# Side chains at the interface of a MerR-type domain and a minibinder

A phenylalanine sits on a helix of the target, an HTH merR-type domain-containing protein from Bacillota, in a site it shares with several arginines and a lysine. Facing it is a 94-residue helical minibinder. All structures and binding effects here come from computation, not measurement.

Target sequence: MYENLLSPNEFANISGISRQTLIFYERKNVFKPILKNEKGFRFYSLEQLDVIVTIQGLQTIGLSLREIQDYIENRNAELIYELYSSKLIPLKQTVQKYNRMIEMMNVKLELIKKAKSVLLDTIYLEYRPAIQIIKSKKIPLDASDTIQYKILGEHMEYRKVKDYSLGHAVAGIVDWKRAIESMTDKTQYRYYYTILPSSHEETDYSVIESGTYIVIYHKGPYNQTYEIYPKIIEYVNENHFEIESVLYEESLIDETTESDPNNYITQISVRIKEIF

Starting binder: SEIVEESMALIEELAEEWIEGALENAGNIKDQDDVDMLFDAFAERAFDEYEDDFDFLFDDNSGSPDGIEFQAAFDALSAEFNAQLIEIMEEANS

Computed backbone of the complex, before any changes:
């Protein structure tokens, strides 16, 4: 009565499932040969192909072999509805996570490409759309390095938890009027911030307003960006613009893309106030 | 991954021990049925001896990157093991 039965090798070839996987399924009681002869040789039937295809399909969507065994033995529309409903939630979350990663990696690629195309230390006038951001805590005036480092670290931890680290670097907001008046030897930030991906789910965010911006790209280490501010002020005065009190510093090339801080490239921008 | 590499290193050692035993007893491997029995016995021993690894990588996390990597690695090891048994049988019968 072994006529038309399949050996494990024959069944594996037809089903596309390895022989050792069939043995594992038997061990787990999820799928068994139709018979084992007196020598212990396993045999399968062609009719078992429908069952094994079902097992493979369910395993692909993340069911454990125990869940699959219970489904196969008791299958009905209500059971599959409950199983799929429960498995869809984590699958959708995983897809959203990868979509955010792809978006942020594309942002990084565009920043690198832009850095190759811009003229350094050259004024641009650019219309910029509104940008959604998350800001750090406000950095106190004349904050110690320890306080600034703590605020940065808290913001970086938020970025890590939210998976925002692959795209834009941590950016900074500067009260440029004070920076010019103090003539300090380093850039002092009022806030750190992170540009949010378009796919973000944040409900409490800030906005950098749309409008026309004076933009300049400067090469050099982070804390030396203040050196270019006089050039922005000269341009403002020459053209009789009024500008907002804060400027934005955003990296095109940073420590993730360049080993030498002298080769960093920072976009420095300030919004022009409308004049009648 | 490190988890997969550590688990597979142990299973590869088991496979090597079984091949050494098969070489020492090559006269007992006469036909394909003998090869198939040794193959199945090796697989069952690996599942028994490394049950936690297989339950974690082959069952609970089979769809994860580590589970997929482990399954591919174990499939490749199993195919190599089977080919070596066939070679031992053919040389013993020549």
């Amino acid at each position: 009565m072994y006529e038309n039965l399949l050996s494990p090798n024959e069944f594996a070839n037809i089903s596309g499932i390895s022989r050792q996987t069939l043995i594992f399924y038997e061990r787990k009681n999820v799928f068994k040969p139709i018979l084992k002869n007196e020598k212990g040789f396993r045999f399968y039937s062609l009719e078992q192909l429908d069952v094994i295809v079902t097992i493979q399909g369910l395993q692909t969507i993340g069911l454990s072999l125990r869940e699959i065994q219970d489904y196969i033995e008791n299958r009905n529309a209500e059971l599959i509805y409950e199983l799929y409903s429960s498995k869809l939630i984590p699958l959708k979350q995983t897809v959203q996570k990868y979509n955010r990663m792809i978006e942020m990696m594309n942002v990084k690629l565009e920043l690198i490409k832009k850095a190759k195309s811009v003229l350094l230390d050259t004024i641009y006038l650019e219309y910029r759309p509104a940008i959604q951001i998350i800001k750090s805590k406000k950095i106190p005036l004349d904050a110690s390095d320890t306080i600034q480092y703590k605020i940065l670290g808290e913001h970086m931890e938020y970025r890590k938890v939210k998976d925002y680290s692959l795209g834009h670097a941590v950016a900074g907001i500067v009260d440029w009027k004070r920076a010019i008046e103090s003539m300090t030897d380093k850039t002092q930030y009022r806030y750190y911030y992170t540009i949010l991906p378009s796919s973000h789910e944040e409900t409490d965010y800030s906005v950098i307003e749309s409008g026309t911006y004076i933009v300049i790209y400067h090469k050099g280490p982070y804390n030396q960006t203040y050196e270019i501010y006089p050039k922005i002020i000269e341009y403002v005065n020459e053209n009789h613009f009024e500008i907002e009190s804060v400027l934005y510093e955003e990296s095109l090339i940073d420590e993730t893309t360049e080993s030498d801080p002298n080769n960093y490239i920072t976009q420095i921008s300030v919004r022009i106030k409308e004049i009648f | 991954s490190e988890i997969v590499e550590e688990s597979m290193a142990l299973i590869e050692e088991l496979a090597e021990e079984w091949i050494e035993g098969a070489l020492e007893n090559a006269g007992n491997i006469k036909d394909q049925d003998d090869v198939d029995m040794l193959f199945d016995a090796f697989a069952e021993r690996a599942f028994d001896e490394y049950e936690d690894d297989f339950d974690f990588l082959f069952d609970d996390n089979s769809g994860s990157p580590d589970g997929i990597e482990f399954q591919a690695a174990f499939d490749a090891l199993s195919a190599e093991f089977n080919a070596q048994l066939i070679e031992i049988m053919e040389e013993a019968n020549s």

That phenylalanine is the target's F24, and the binder meets it mainly with helix 3. Helix 2 runs past the target's R19, I23 and R42, while helix 4 faces its Q20. Each trial makes replacements in the template, the best design so far, and is judged against it.

## Trial 1: F47→L/D59→P

The predicted effect of F47→L/D59→P is negative. In the template, F47 rests on the target's I23, F24 and R27, while D59 touches its F24 and L65 and pairs with its K28. The variant cannot be placed reliably. A lost ring or a proline straining helix 3 could be responsible.

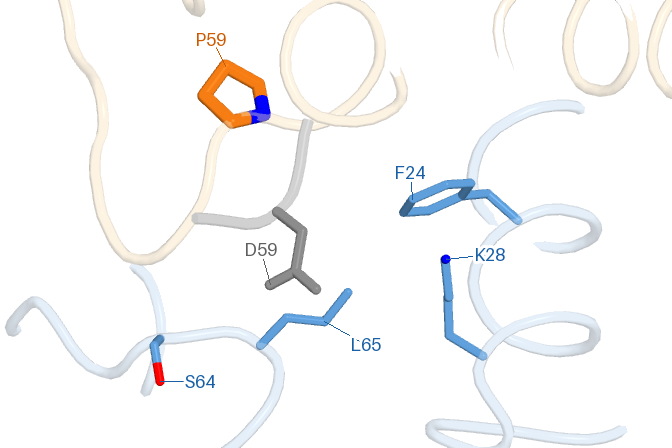
D59→P near the target's F24, K28 and L65, with the old side chain gray, the new one orange and target residues blue. These views use one predicted model apiece and draw its polar contacts as dashes; the discussion ignores those that don't recur across predictions.

## Trial 2: D59→M

D59→M improves predicted binding and gives a new template. Methionine gives up the salt bridge to the target's K28, but keeps F24 and L65 and also reaches the target's Y25, V30 and Q59. This largely nonpolar patch probably suits a flexible hydrophobic chain better than a short acid.

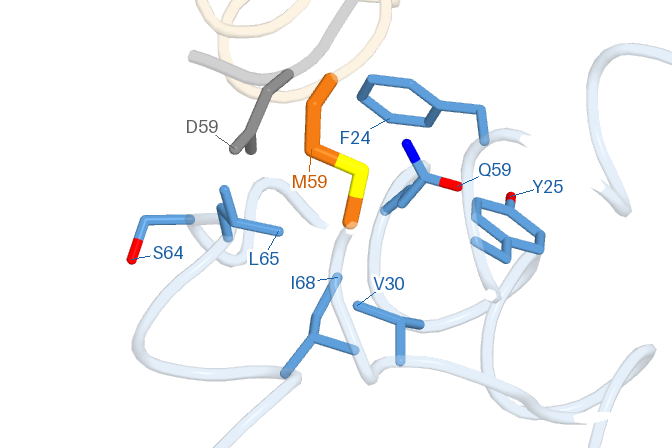
D59→M among the target's F24, Y25, V30, Q59 and L65.

## Trial 3: M59→E

M59→E scores below the template. Glutamate still touches the target's F24 and L65 but loses its Y25, V30 and Q59. The two side chains are similar in length, so methionine's advantage seems to lie in being nonpolar.

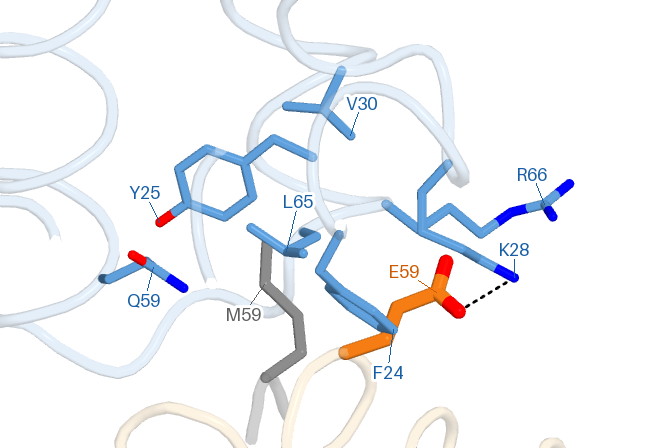
M59→E with the target's F24, Y25, V30 and L65.

## Trial 4: D48→P/D55→E

D48→P/D55→E is predicted to weaken binding greatly. The template's D48 and D55 form salt bridges with the target's R27 and K28, respectively, and the variant has no dependable bound model. Since glutamate keeps the charge, proline in helix 2 is the likelier cause, though neither is tested alone.

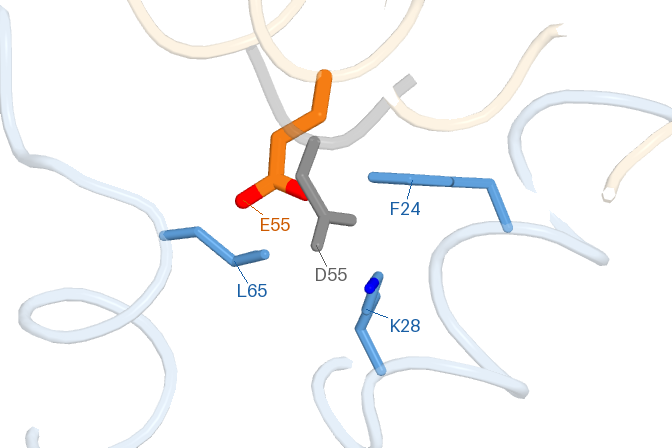
D55→E beside the target's F24, K28 and L65.

## Trial 5: D40→A

With D40→A, predicted binding is reduced. The binder's D40 forms salt bridges with the target's R19 and R42 and lies against its I23, whereas alanine only grazes I23 and R42. Taking an acid from between two arginines plausibly explains the loss.

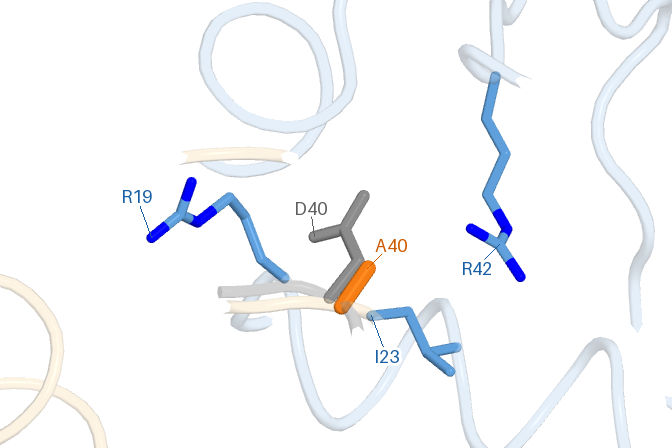
D40→A facing the target's R19, I23 and R42.

## Trial 6: D40→Y/F74→P

D40→Y/F74→P scores far below the template. It removes both the acid serving the target's R19 and R42 and the ring lying on its Q20, and puts proline in helix 4. Any of these could matter, and how the variant would dock is uncertain.

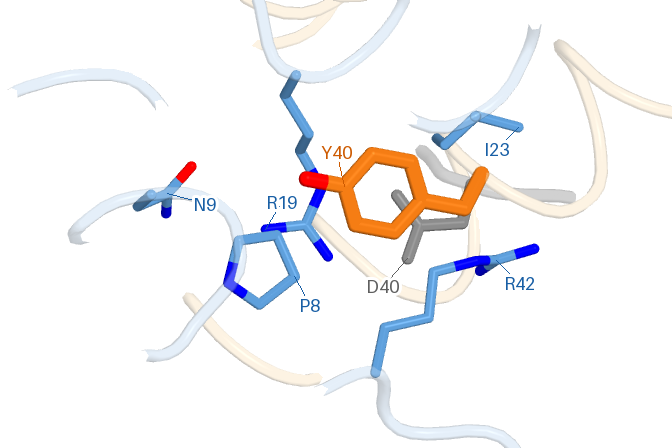
D40→Y, laid onto the earlier design's pose, near the target's P8, R19, I23 and R42.

## Trial 7: F54→D/S62→R

The F54→D/S62→R variant is expected to be a much weaker binder. In the template, F54 leans on the target's F24, and the loop residue S62 just brushes the target's Q59. No trustworthy complex emerges. An acid likely makes a poor partner for F24, but the bulky arginine may also contribute.

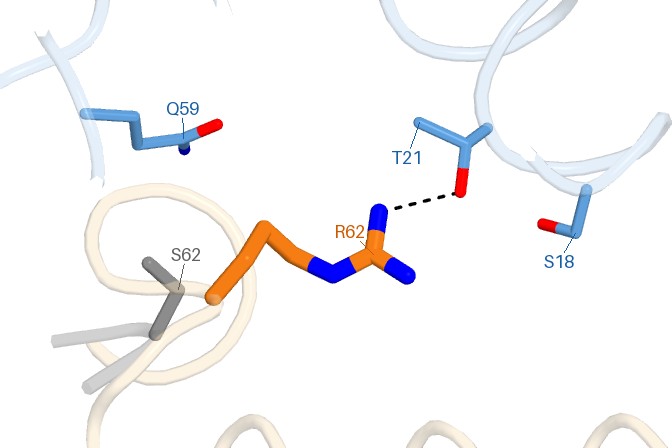
S62→R with the target's S18, T21 and Q59.

## Trial 8: D33→M/D40→Y

D33→M/D40→Y has a negative predicted effect. Binder position 33 touches the target's F41 both before and after. Tyrosine at 40 fits against the target's P8, I23 and R42, but the salt bridges to R19 and R42 are gone. Alongside the alanine result, this suggests that added packing cannot replace the charge.

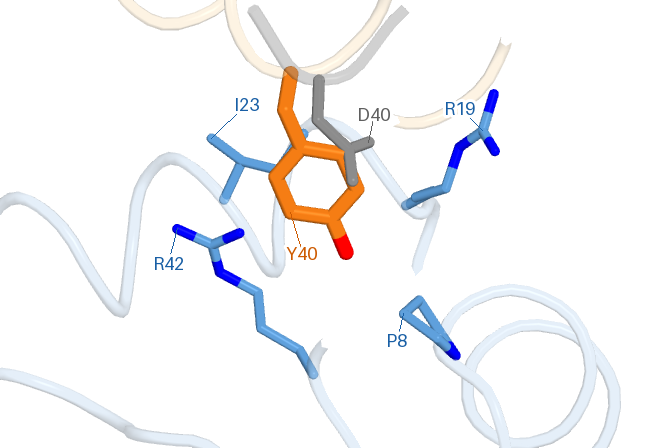
D40→Y among the target's P8, R19, I23 and R42.

## Trial 9: D75→A

D75→A is predicted to weaken binding. Aspartate hydrogen-bonds to the target's Q20, which alanine hardly reaches, and the binder's S78 loses contact with Q20 too. That polar link may help seat helix 4.

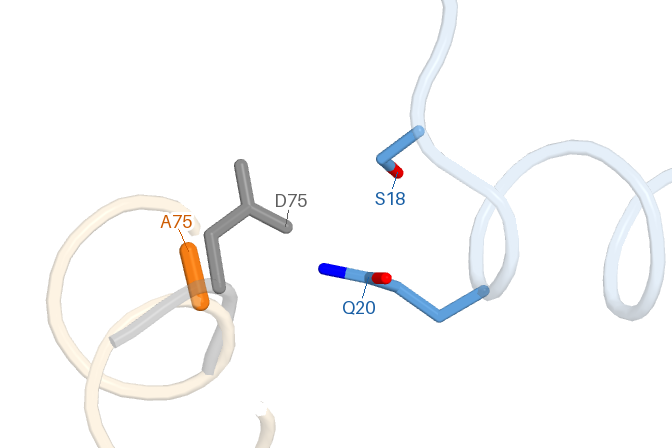
D75→A next to the target's S18 and Q20.

## Trial 10: S78→N

Predicted binding is essentially unchanged by S78→N, so the template keeps serine. Both small polar side chains sit against the target's Q20. Contacts shift elsewhere, with no clear net benefit.

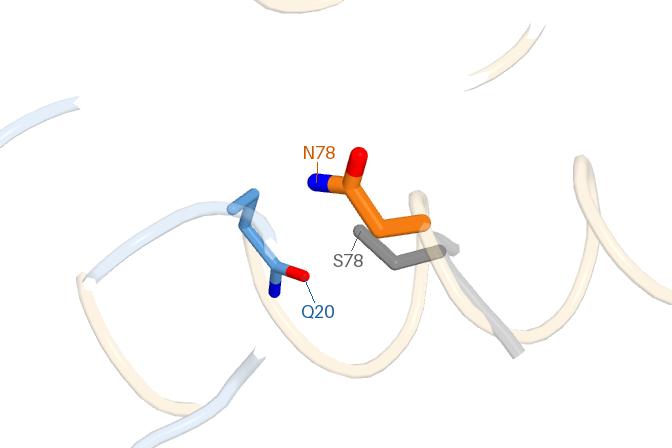
S78→N beside the target's Q20.

## Trial 11: M37→F/D48→E

M37→F/D48→E scores above the template, and both replacements carry forward. The local contacts do not explain why: F37 loses methionine's contact with the target's F41, and E48 only skims the target's R27, where D48 made a salt bridge. Farther away, the binder's M59 gains backbone-to-backbone hydrogen bonds with the target's L65 and R66. The binder may be settling differently, but neither replacement can be credited alone.

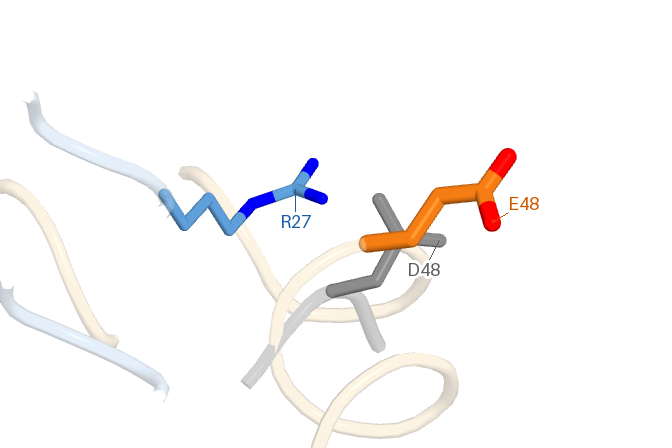
D48→E near the target's R27.

## Trial 12: F39→N/E48→Q

F39→N/E48→Q reduces predicted binding. The binder's F39 lies across the target's R19 and Q20, while asparagine makes only glancing contact with Q20. The hydrogen bond from the binder's D75 to Q20 also disappears. Position 48 scarcely meets the target's R27 either way, so the missing ring is the likelier cause, though the lost charge could count.

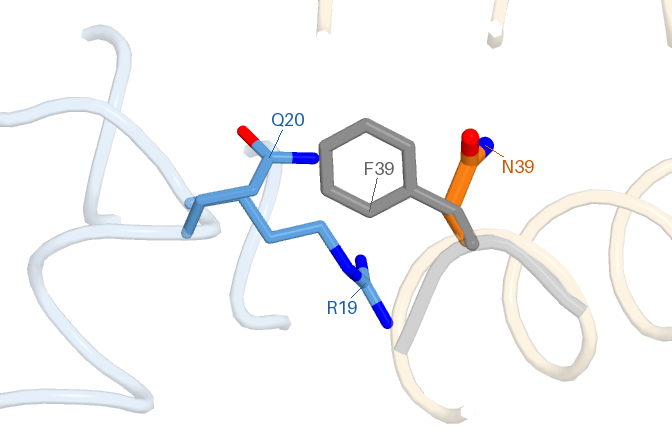
F39→N facing the target's R19 and Q20.

## Trial 13: F58→M

F58→M is predicted to strengthen binding and joins the template. Both side chains press against the target's F24, so the contacts leave the gain unexplained. Flexible methionine may simply fit that ring more comfortably.

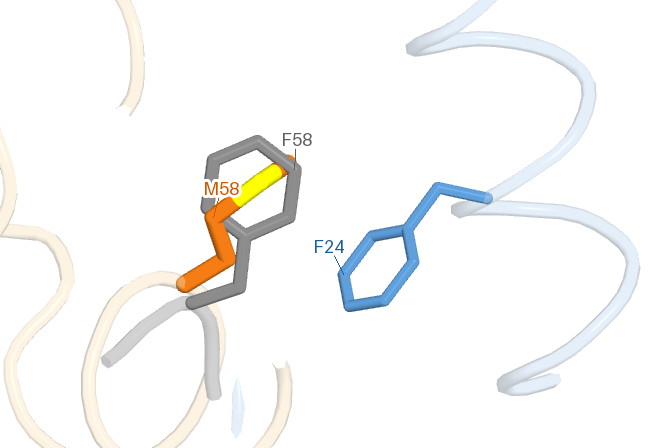
F58→M beside the target's F24.

## Trial 14: A43→K/F54→M

The predicted effect of A43→K/F54→M is strongly negative. The template's A43 lightly touches the target's Q20 and I23, and F54 meets its F24. The variant has no reliable placement. Lysine may crowd the interface and bring positive charge near the target's R19, or position 54 may need its ring.

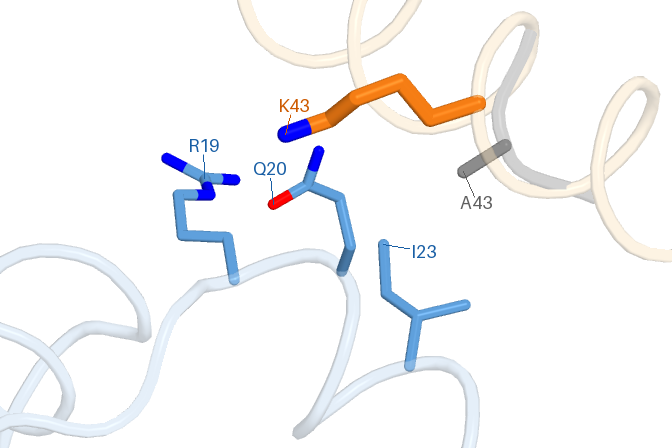
A43→K with the target's R19, Q20 and I23.

## The resulting design

The best design carries M37→F/D48→E/F58→M/D59→M. It scores far above the start, and its interface is predicted with confidence.

Final binder: SEIVEESMALIEELAEEWIEGALENAGNIKDQDDVDFLFDAFAERAFEEYEDDFDFLMMDNSGSPDGIEFQAAFDALSAEFNAQLIEIMEEANS

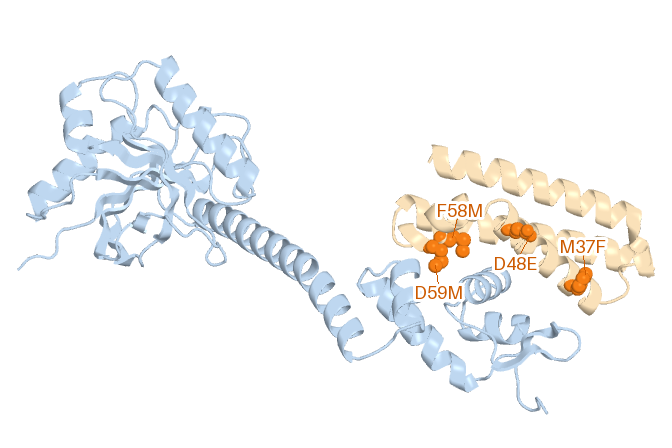
The whole final complex, with the target pale blue, the binder pale orange and side chains that differ from the start as orange spheres.

## What this target wants from a binder

The predictions favor nonpolar side chains around the target's F24: methionine at binder positions 58 and 59, alongside phenylalanine at 47 and 54. The binder's F39 and F74 cover the target's Q20. Evidence for these phenylalanines is less direct, since each is changed only in a paired replacement.

Around that core, the predictions favor acids, most clearly the binder's D40 between the target's R19 and R42, and its D75 hydrogen-bonded to the target's S18 and Q20. Binder position 78 accepts serine or asparagine, while F37 and E48 are supported only as a pair.

The modelled results argue against an acid at binder position 59 and against removing those at 40 and 75. More tentatively, they also discourage proline in the interface helices, aspartate at 54 and lysine at 43.